# Antibody Fv variants against a bacterial four helix bundle protein

The target was a bacterial four helix bundle protein: MFVESYKNLIVWQKAVDLVIKIYKLTDDFPKPEIYGIVSQIRRSAISIPSNIAEGRRRATSKDFHHFLTIAIASGAELETQIIISKKLNFGKENKYL

The starting Fv, numbered sequentially along each chain, was: VH: QVQLVQSGAEVKKPGASVKVSCKAFGYTDTIYAIHWVRQAPGQGLEWVGWILMGVPLKRYAQKFQGRVTMTRDTSISTAYMELSRLRSDDTAVYYCARGMEENLMALGSWGQGTMVTVSS VL: DIQMTQSPSSVSASVGDRVTIACQASQYVSNNLNWYQQRPGKAPQLLIYKASSLHSGVPSRFSGSGSGTDFTLTINSLQPEDFATYYCQQPYGGSATFGGGTKLEIK

The two are predicted to dock like this:
């Protein structure tokens, strides 16, 4: 029960939903990008809920804030990667919404 | 406002390599695309590939895989295209072009072109 | 590979005429199609991107339409400076393919 308390966080739930959307979006990316930008995007996306969960398991609010800061940085990296992908006409336009 | 200035004309023998430079002047974003497009005399446009400035991404046209290398030096806003194992049918004007900020695949600014002549 | 078929390969027209140039992709590209003008001895210039968006500084007599596989460039009321070669380009999936070109000549 307490081991899974981060699952009650709305921000964690939304981050997991985002990961799923990112995987669906990147499924349509060019095959040569599987080990290129697709891998980078998916790693950045997964890092967000992972760091929220890690921060929640720590004993102090200072540790929690630290891991939230890492999650925010991963979000900025992901946003940049998605902007580049869209400008390169990767994937299906309706899945960027 | 963005200007692309390319290196001068080259005359090469079959089997040699050529390296063409493309320097961007004026306002440039941190991340932009430089494409290479060639045109043989009297012929149409042929896309060679693109390289991004600011991130490590590039793509070559399949026809040029194994013979083309695109590199960059972001400190001087310069992109390079090297084509190896030259043949006479590589004789062409080689253009660099910059993608638009909002659409990196739409070629909004073009260099003056570099004539590469391959003859024995 | 997506192949682009451009037609006609050449057209003769007079100043003031309306000209239509076609470009067909071998597979669906949505609205990912760009048009370029190349005057003799000059580098190409972008006219239209995303099938119908006019690039900055391009006169309104140029227009583009189409989606999917069939695209059209229209030039209304031709001017002397419009006699050039026109290329379509599809950039779908991060690769690019140019059409073979359409040469617009003065009649």
């Amino acid at each position: 029960m307490f081991v899974e308390s981060y699952k009650n966080l709305i921000v964690w739930q939304k981050a997991v939903d985002l990961v799923i959307k990112i995987y669906k979006l990147t499924d349509d990316f060019p095959k040569p990008e599987i080990y290129g930008i697709v891998s980078q995007i998916r790693r950045s996306a997964i890092s967000i809920p992972s760091n929220i969960a890690e921060g929640r398991r720590r004993a102090t609010s200072k540790d929690f804030h630290h891991f939230l800061t890492i999650a925010i940085a991963s979000g900025a990296e992901l946003e940049t990667q998605i902007i580049i992908s869209k400008k390169l006409n990767f994937g299906k336009e309706n899945k960027y919404l | 406002q963005v200007q692309l200035v390319q290196s001068g004309a080259e005359v090469k023998k079959p089997g040699a390599s050529v390296k063409v430079s493309c320097k961007a002047f004026g306002y440039t974003d941190t991340i932009y695309a430089i494409h290479w497009v060639r045109q043989a005399p009297g012929q149409g446009l042929e896309w060679v590939g693109w390289i991004l400035m600011g991130v490590p991404l590039k793509r070559y046209a399949q026809k040029f895989q194994g013979r083309v290398t695109m590199t960059r030096d972001t400190s001087i806003s310069t992109a390079y295209m090297e084509l190896s194992r030259l043949r006479s049918d590589d004789t062409a004007v080689y253009y660099c072009a910059r993608g638009m900020e909002e659409n990196l695949m739409a070629l909004g600014s073009w260099g003056q072109g570099t004539m590469v002549t391959v003859s024995s | 590979d997506i192949q682009m078929t451009q037609s006609p390969s050449s057209v003769s027209a007079s100043v003031g005429d309306r000209v239509t140039i076609a470009c067909q992709a071998s597979q669906y590209v949505s609205n990912n199609l760009n048009w370029y003008q190349q005057r003799p001895g000059k580098a190409p210039q972008l006219l239209i991107y995303k099938a119908s968006s006019l690039h900055s500084g391009v006169p309104s007599r140029f227009s583009g339409s189409g989606s999917g596989t069939d695209f059209t460039l229209t030039i209304n009321s031709l001017q002397p400076e419009d006699f050039a070669t026109y290329y379509c380009q599809q950039p779908y999936g991060g690769s690019a393919t140019f059409g073979g070109g359409t040469k617009l000549e003065i009649k």

All structures and binding outcomes here were predicted by computation, and none was measured experimentally.

## Heavy-chain M105Q

Met105, in CDR-H3, rested against Leu88 on a target helix. Swapping it for glutamine was predicted to be inconsequential for binding. Gln105 kept the packing and added a hydrogen bond to the Leu88 backbone, which perhaps only repaid the cost of taking an amide out of water. The starting Fv remained the working design.

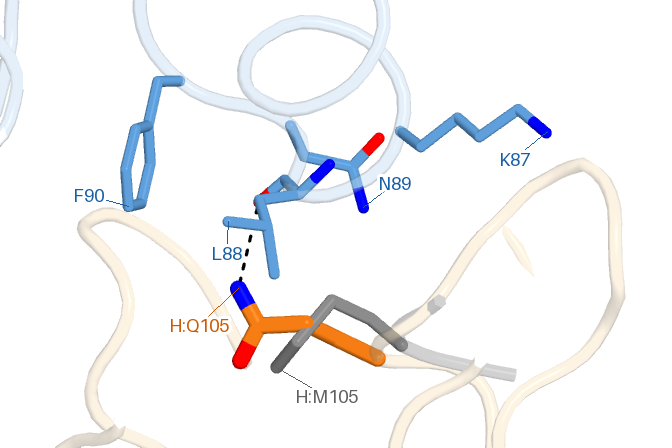
Heavy-chain M105Q, with the old side chain in gray, the new one in orange, and target Lys87, Leu88, Asn89 and Phe90 in blue. Throughout, dashed lines are the polar contacts of just the one model drawn; a bond that most other predictions lack is treated as absent in the text.

## Heavy-chain M105W

The same methionine on target Leu88 was changed to tryptophan. Versus the working design, this mutant was predicted to bind worse, and it was dropped. It gave no reliable pose, so I can only suggest that a rigid indole was too bulky for the space.

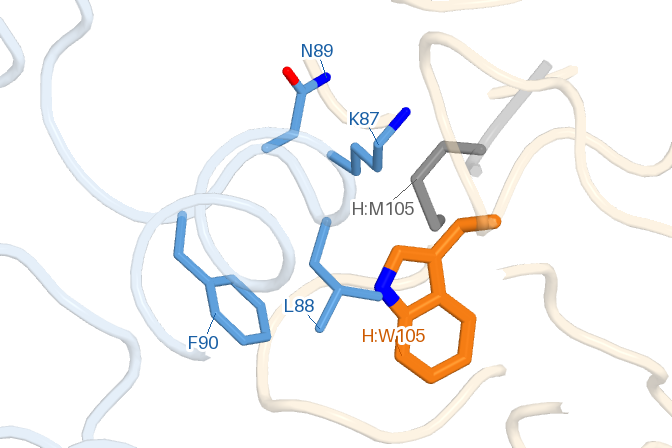
Heavy-chain M105W beside target Lys87, Leu88, Asn89 and Phe90.

## Heavy-chain I31V

Ile31, in CDR-H1, touched the target's helical Ile84. With valine there, predicted association was on par with the working design, which kept isoleucine. The shorter side chain had no lasting contact with the target, while heavy-chain Arg59 settled against target Pro30. Either the Ile31 contact mattered little or the new one offset its loss.

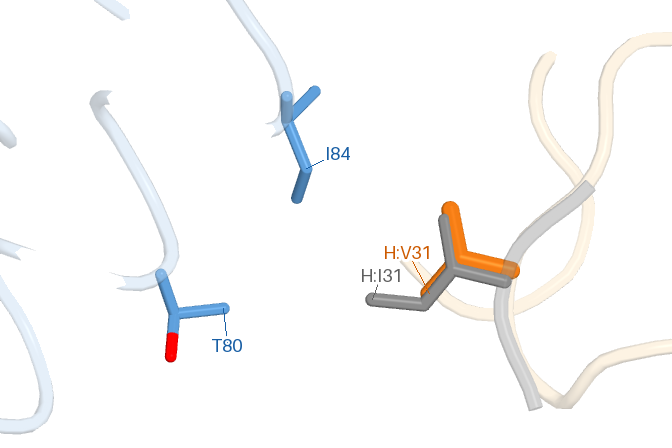
Heavy-chain I31V near target Thr80 and Ile84.

## Heavy-chain V55Y

Val55, in CDR-H2, also lay against target Ile84. For the tyrosine mutant, predicted affinity improved, and it became the working design. Tyr55 stayed on Ile84 and hydrogen-bonded to target Gln40. The ring probably covered more of this helical surface than valine could, while putting its hydroxyl among polar neighbors.

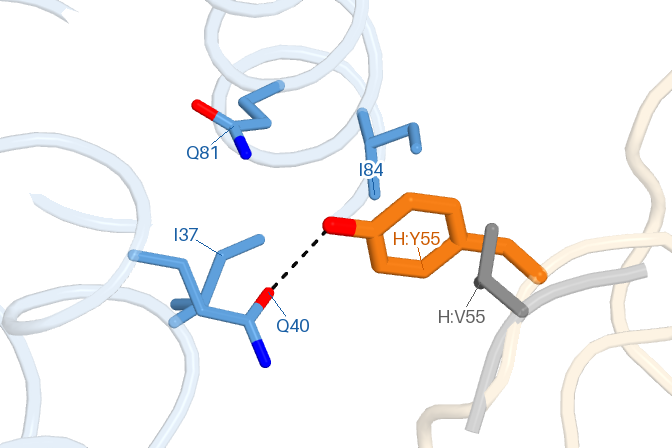
Heavy-chain V55Y among target Ile37, Gln40, Gln81 and Ile84.

## Heavy-chain M105Y

Back in CDR-H3, tyrosine replaced the methionine that leaned on target Leu88. The swap was very harmful to predicted binding and was discarded. The contacts could not be modelled with confidence, but together with tryptophan, the result suggested that this position had little room for a large aromatic ring.

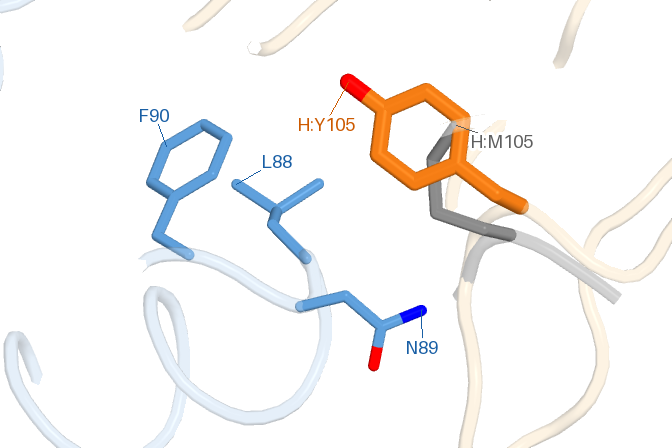
Heavy-chain M105Y beside target Leu88, Asn89 and Phe90.

## Heavy-chain M105L

Met105, still against target Leu88, was next swapped for leucine. The mutant was predicted to bind about as well as the working design, so methionine stayed. Leu105 preserved the packing, heavy-chain Tyr55 picked up target Gln81, and target Asn89 traded its hydrogen bond with heavy-chain Asn103 for one with light-chain Asn32. A medium-sized, nonaromatic side chain seemed sufficient.

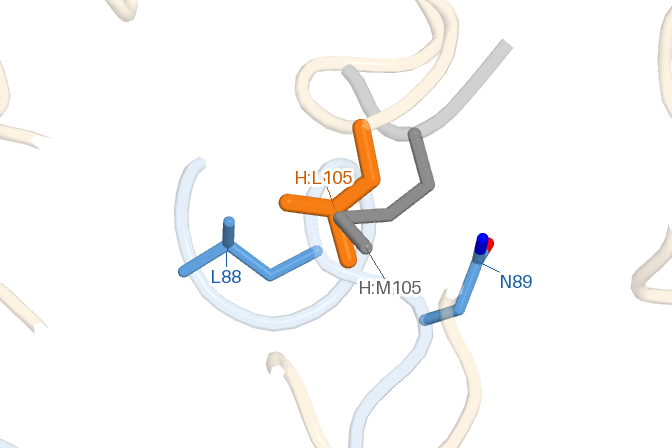
Heavy-chain M105L with target Leu88 and Asn89.

## Heavy-chain N103P

In the working design, Asn103 of CDR-H3 hydrogen-bonded to Asn89 in a target loop. With proline in its place, predicted association was strongly disfavored, and the swap was rejected. No trustworthy pose emerged. Since M105L had let that bond change hands without cost, I suspect that proline, with its constrained backbone and missing amide hydrogen, also distorted CDR-H3.

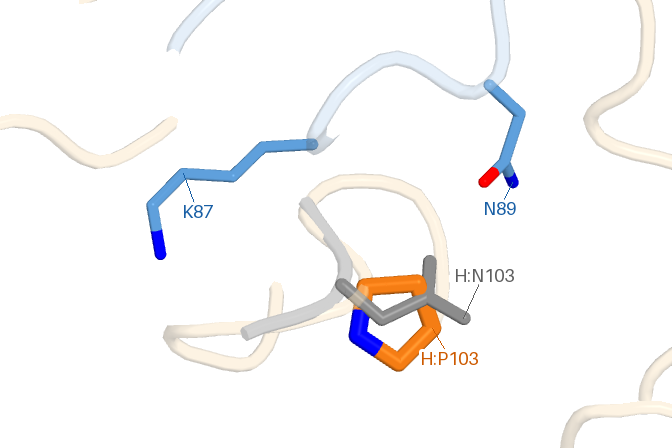
Heavy-chain N103P near target Lys87 and Asn89.

## Heavy-chain Y55S

Tyr55, which covered target Ile84 and hydrogen-bonded to target Gln40, was changed to serine. Predicted affinity declined, and tyrosine was retained. The pose was too uncertain to interpret, but serine's hydroxyl presumably could not stand in for the reach and packing surface of the ring.

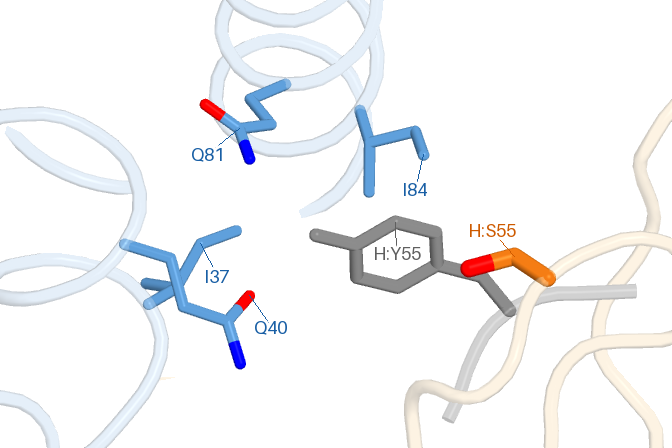
Heavy-chain Y55S among target Ile37, Gln40, Gln81 and Ile84.

## Light-chain S53T

Ser53, in CDR-L2, made no consistent contact with the target. Swapping it for threonine had essentially no effect on predicted binding, and the working design was unchanged. Thr53 also stayed clear of the target, so its extra methyl probably had nothing to engage.

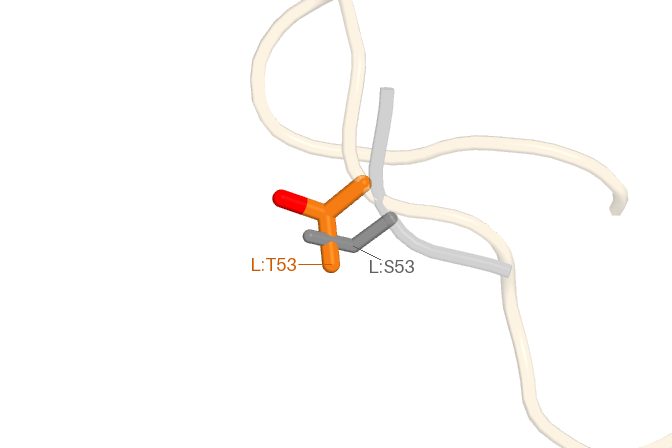
Light-chain S53T, with no target residue close enough to be drawn.

## Light-chain G93N

Gly93, in CDR-L3, only grazed the target's loop residues Pro30, Asn89 and Phe90. The asparagine mutant was predicted to bind better than the working design and took its place.

Asn93 hydrogen-bonded to the backbones of target Asp28 and Gly91, lay against Pro30, and made a main-chain hydrogen bond with the Asn89 backbone. Nearby, the light-chain Pro91 backbone bonded to target Asn89, light-chain Tyr92 bonded to the target Gly91 backbone, and heavy-chain Arg59 met target Pro30. The hydrogen bonds from heavy-chain Tyr55 to target Gln40 and from heavy-chain Asn103 to target Asn89 were lost. Loops often leave backbone groups unpaired, and the small amide probably helped by bridging these loops.

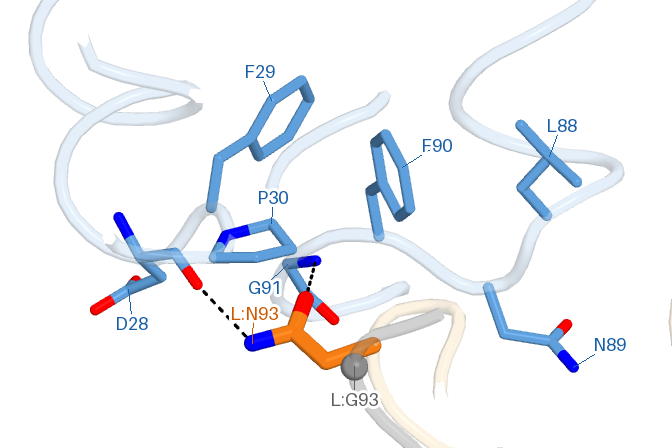
Light-chain G93N with target Asp28 to Pro30 and Leu88 to Gly91.

## Light-chain Y92K

Tyr92, next door in CDR-L3, sat against target Gly91 and hydrogen-bonded to its backbone. With lysine there, modelled association was on par with the working design, and tyrosine stayed. Lys92 merely brushed target Asn89, and light-chain Asn93 lost its bond to the target Asp28 backbone. Apparently neither that bond nor the tyrosine's contacts were essential.

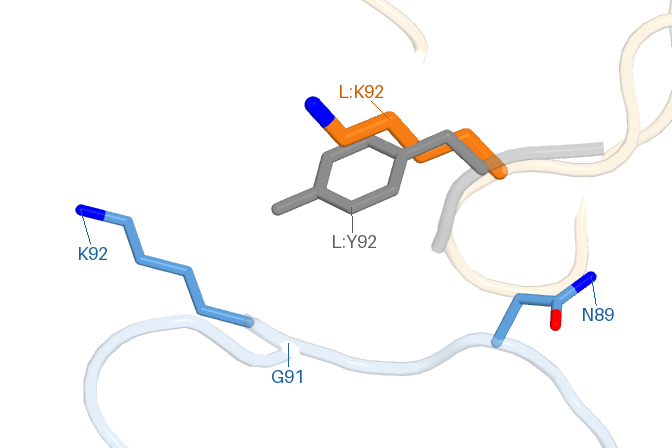
Light-chain Y92K near target Asn89, Gly91 and Lys92.

## Heavy-chain Y55R

Tyr55, by now simply resting on target Ile84, was swapped for arginine. Predicted affinity fell, and the mutant was set aside. Arg55 still touched Ile84 and formed a salt bridge with target Glu77. However, heavy-chain Leu52 came off target Leu88, heavy-chain Arg59 left target Pro30, and light-chain Tyr92 lost its bond to target Gly91. The charge pair seemingly could not make up for the ring's fit.

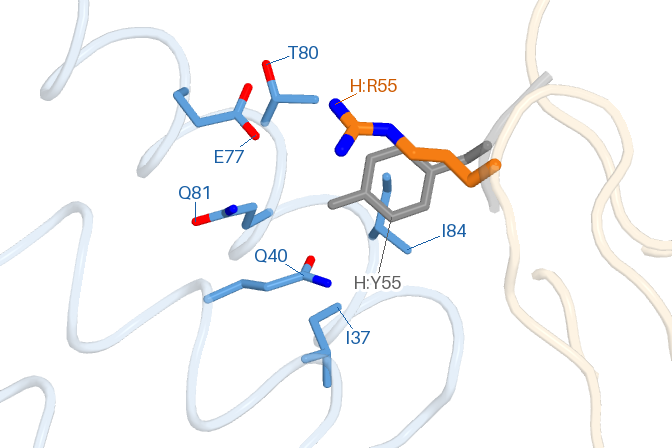
Heavy-chain Y55R among target Ile37, Gln40, Glu77 and Ile84.

## Heavy-chain L104Y

Leu104, in CDR-H3, lay across target Lys87 and Leu88, its main chain hydrogen-bonded to that of Lys87. The swap to tyrosine was beneficial for predicted binding and was carried forward. Tyr104 made the same contacts. Elsewhere, heavy-chain Trp50 reached target Phe90, heavy-chain Ile31 left target Ile84, and light-chain Tyr92 lost its bond to target Gly91. These changes did not clearly explain the gain, though a broad ring may have covered the aliphatic parts of Lys87 and Leu88 more fully.

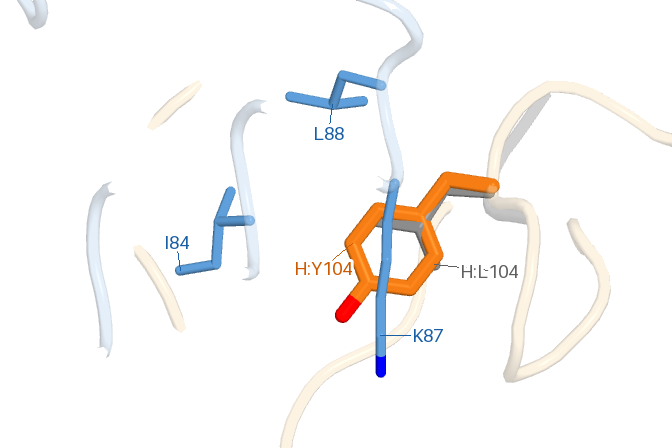
Heavy-chain L104Y beside target Ile84, Lys87 and Leu88.

## Light-chain N93G

Asn93, which linked the backbones of target Asp28, Asn89 and Gly91 and touched Pro30, was returned to glycine. The mutant was predicted to bind worse than the working design, so asparagine stayed. Gly93 only skimmed the target loops, and light-chain Gly94 lost its main-chain bond with target Leu88, although heavy-chain Tyr104 gained contact with target Ile84. This supported the idea that asparagine anchored CDR-L3.

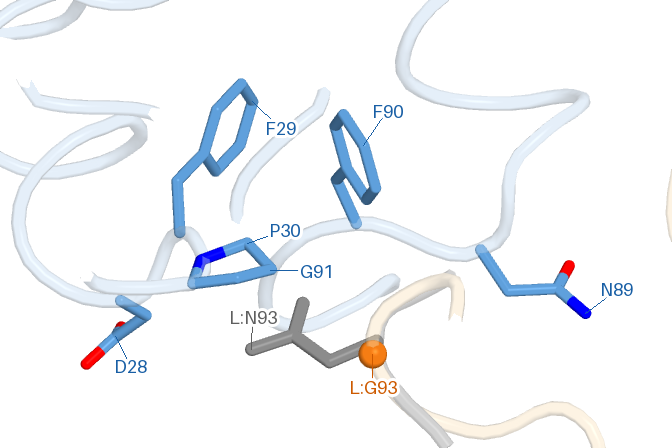
Light-chain N93G with target Asp28 to Pro30 and Asn89 to Gly91.

## Heavy-chain Y104F

Tyr104 covered target Lys87 and Leu88 and held the main-chain bond to Lys87. With phenylalanine there, predicted association was level with the working design, which kept tyrosine. Phe104 reproduced those contacts, suggesting that the ring mattered and the hydroxyl was dispensable.

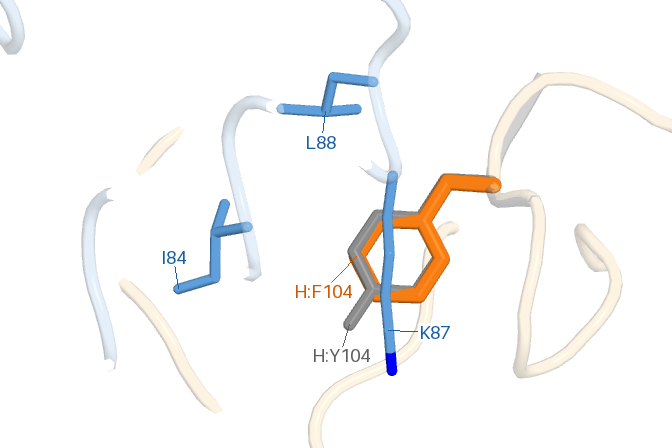
Heavy-chain Y104F beside target Ile84, Lys87 and Leu88.

## Heavy-chain Y55R in the Tyr104 background

Arginine again replaced Tyr55 on target Ile84, this time with heavy-chain Tyr104 present. Computed affinity declined, and the swap was not kept. Arg55 touched Ile84 but made no salt bridge, and heavy-chain Trp50 lost contact with target Phe90. In both backgrounds, a flexible, charged side chain seemed a poorer partner for this patch than the ring.

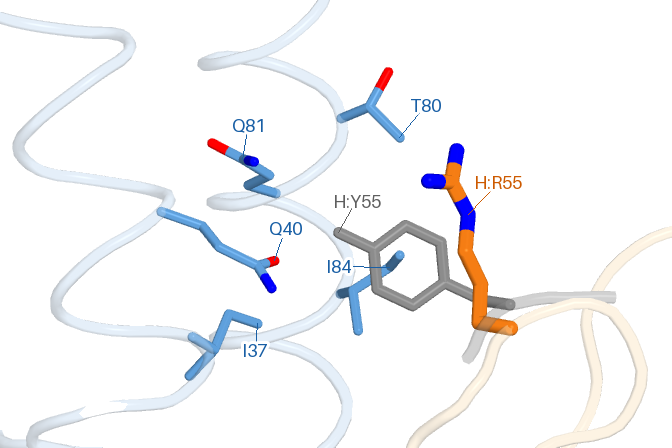
Heavy-chain Y55R among target Ile37, Gln40, Gln81 and Ile84.

## Heavy-chain Y104R

Tyr104, lying over target Lys87 and Leu88, was changed to arginine. This was very harmful to predicted binding, and tyrosine was retained. Arg104 preserved the packing and the main-chain bond, while heavy-chain Ile31 regained target Ile84 and heavy-chain Tyr55 its bond to target Gln40. But the arginine put a positive charge close to Lys87, and that repulsion probably outweighed the recovered contacts.

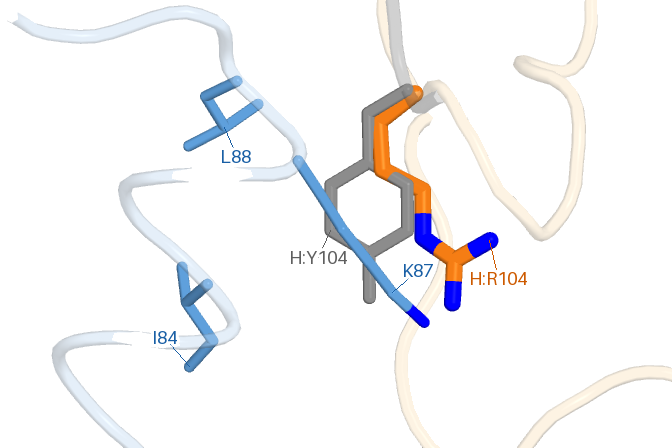
Heavy-chain Y104R beside target Ile84, Lys87 and Leu88.

## Light-chain P91T

Pro91, in CDR-L3, hydrogen-bonded to target Asn89 through its backbone. The threonine mutant was predicted to bind better and became the working design. Thr91 kept that bond and added one to Asn89 from its side chain. On the heavy chain, Glu101 formed a salt bridge with target Lys87, Asn103 regained its bond to target Asn89, and Tyr104 reached target Ile84, while Trp50 left target Phe90. The new hydroxyl likely helped directly, and removing proline may also have let the neighboring loops settle.

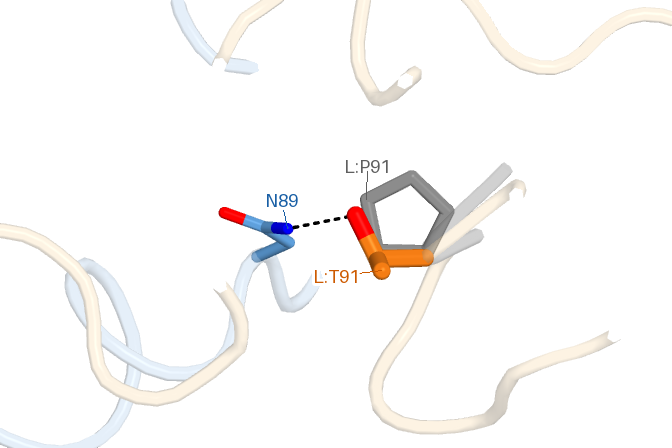
Light-chain P91T with target Asn89.

## Heavy-chain V55Y+L104Y with light-chain P91T+G93N

This combination ranked highest in the series, with a confidently modelled interface and far better predicted binding than the starting Fv.

Its sequence was: VH: QVQLVQSGAEVKKPGASVKVSCKAFGYTDTIYAIHWVRQAPGQGLEWVGWILMGYPLKRYAQKFQGRVTMTRDTSISTAYMELSRLRSDDTAVYYCARGMEENYMALGSWGQGTMVTVSS VL: DIQMTQSPSSVSASVGDRVTIACQASQYVSNNLNWYQQRPGKAPQLLIYKASSLHSGVPSRFSGSGSGTDFTLTINSLQPEDFATYYCQQTYNGSATFGGGTKLEIK

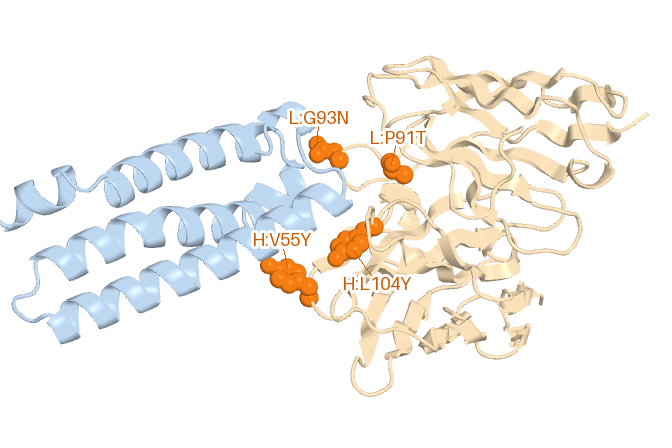
The whole final complex, with the target in pale blue, the binder in pale orange, and side chains that differ from the start as orange spheres.

## What this target wants from a binder

The predictions favored hydrophobic cover over the target's helical Ile84, Lys87 and Leu88. Heavy-chain position 55 did best with tyrosine, and position 104 with tyrosine or phenylalanine, its backbone bonded to Lys87. Heavy-chain Trp50, Leu52 and Met105 surrounded Leu88, with leucine or glutamine serving about equally at 105.

At the target's loops, the predictions favored small hydrogen-bonding side chains: light-chain Asn93 for the target backbone, and light-chain Thr91 and heavy-chain Asn103 for target Asn89. The final model also paired heavy-chain Glu101 with target Lys87, heavy-chain Arg59 with target Glu33, and light-chain Lys50 with target Glu93, though no swap tested these salt bridges directly. Heavy-chain 31 and light-chain 53 and 92 tolerated the swaps tried.

Predicted binding suffered with serine or arginine at heavy-chain 55, tryptophan at heavy-chain 105, or glycine at light-chain 93. The largest predicted penalties, and so the choices most worth avoiding, lay in CDR-H3: proline at 103, tyrosine at 105, and a positively charged arginine at 104 beside target Lys87.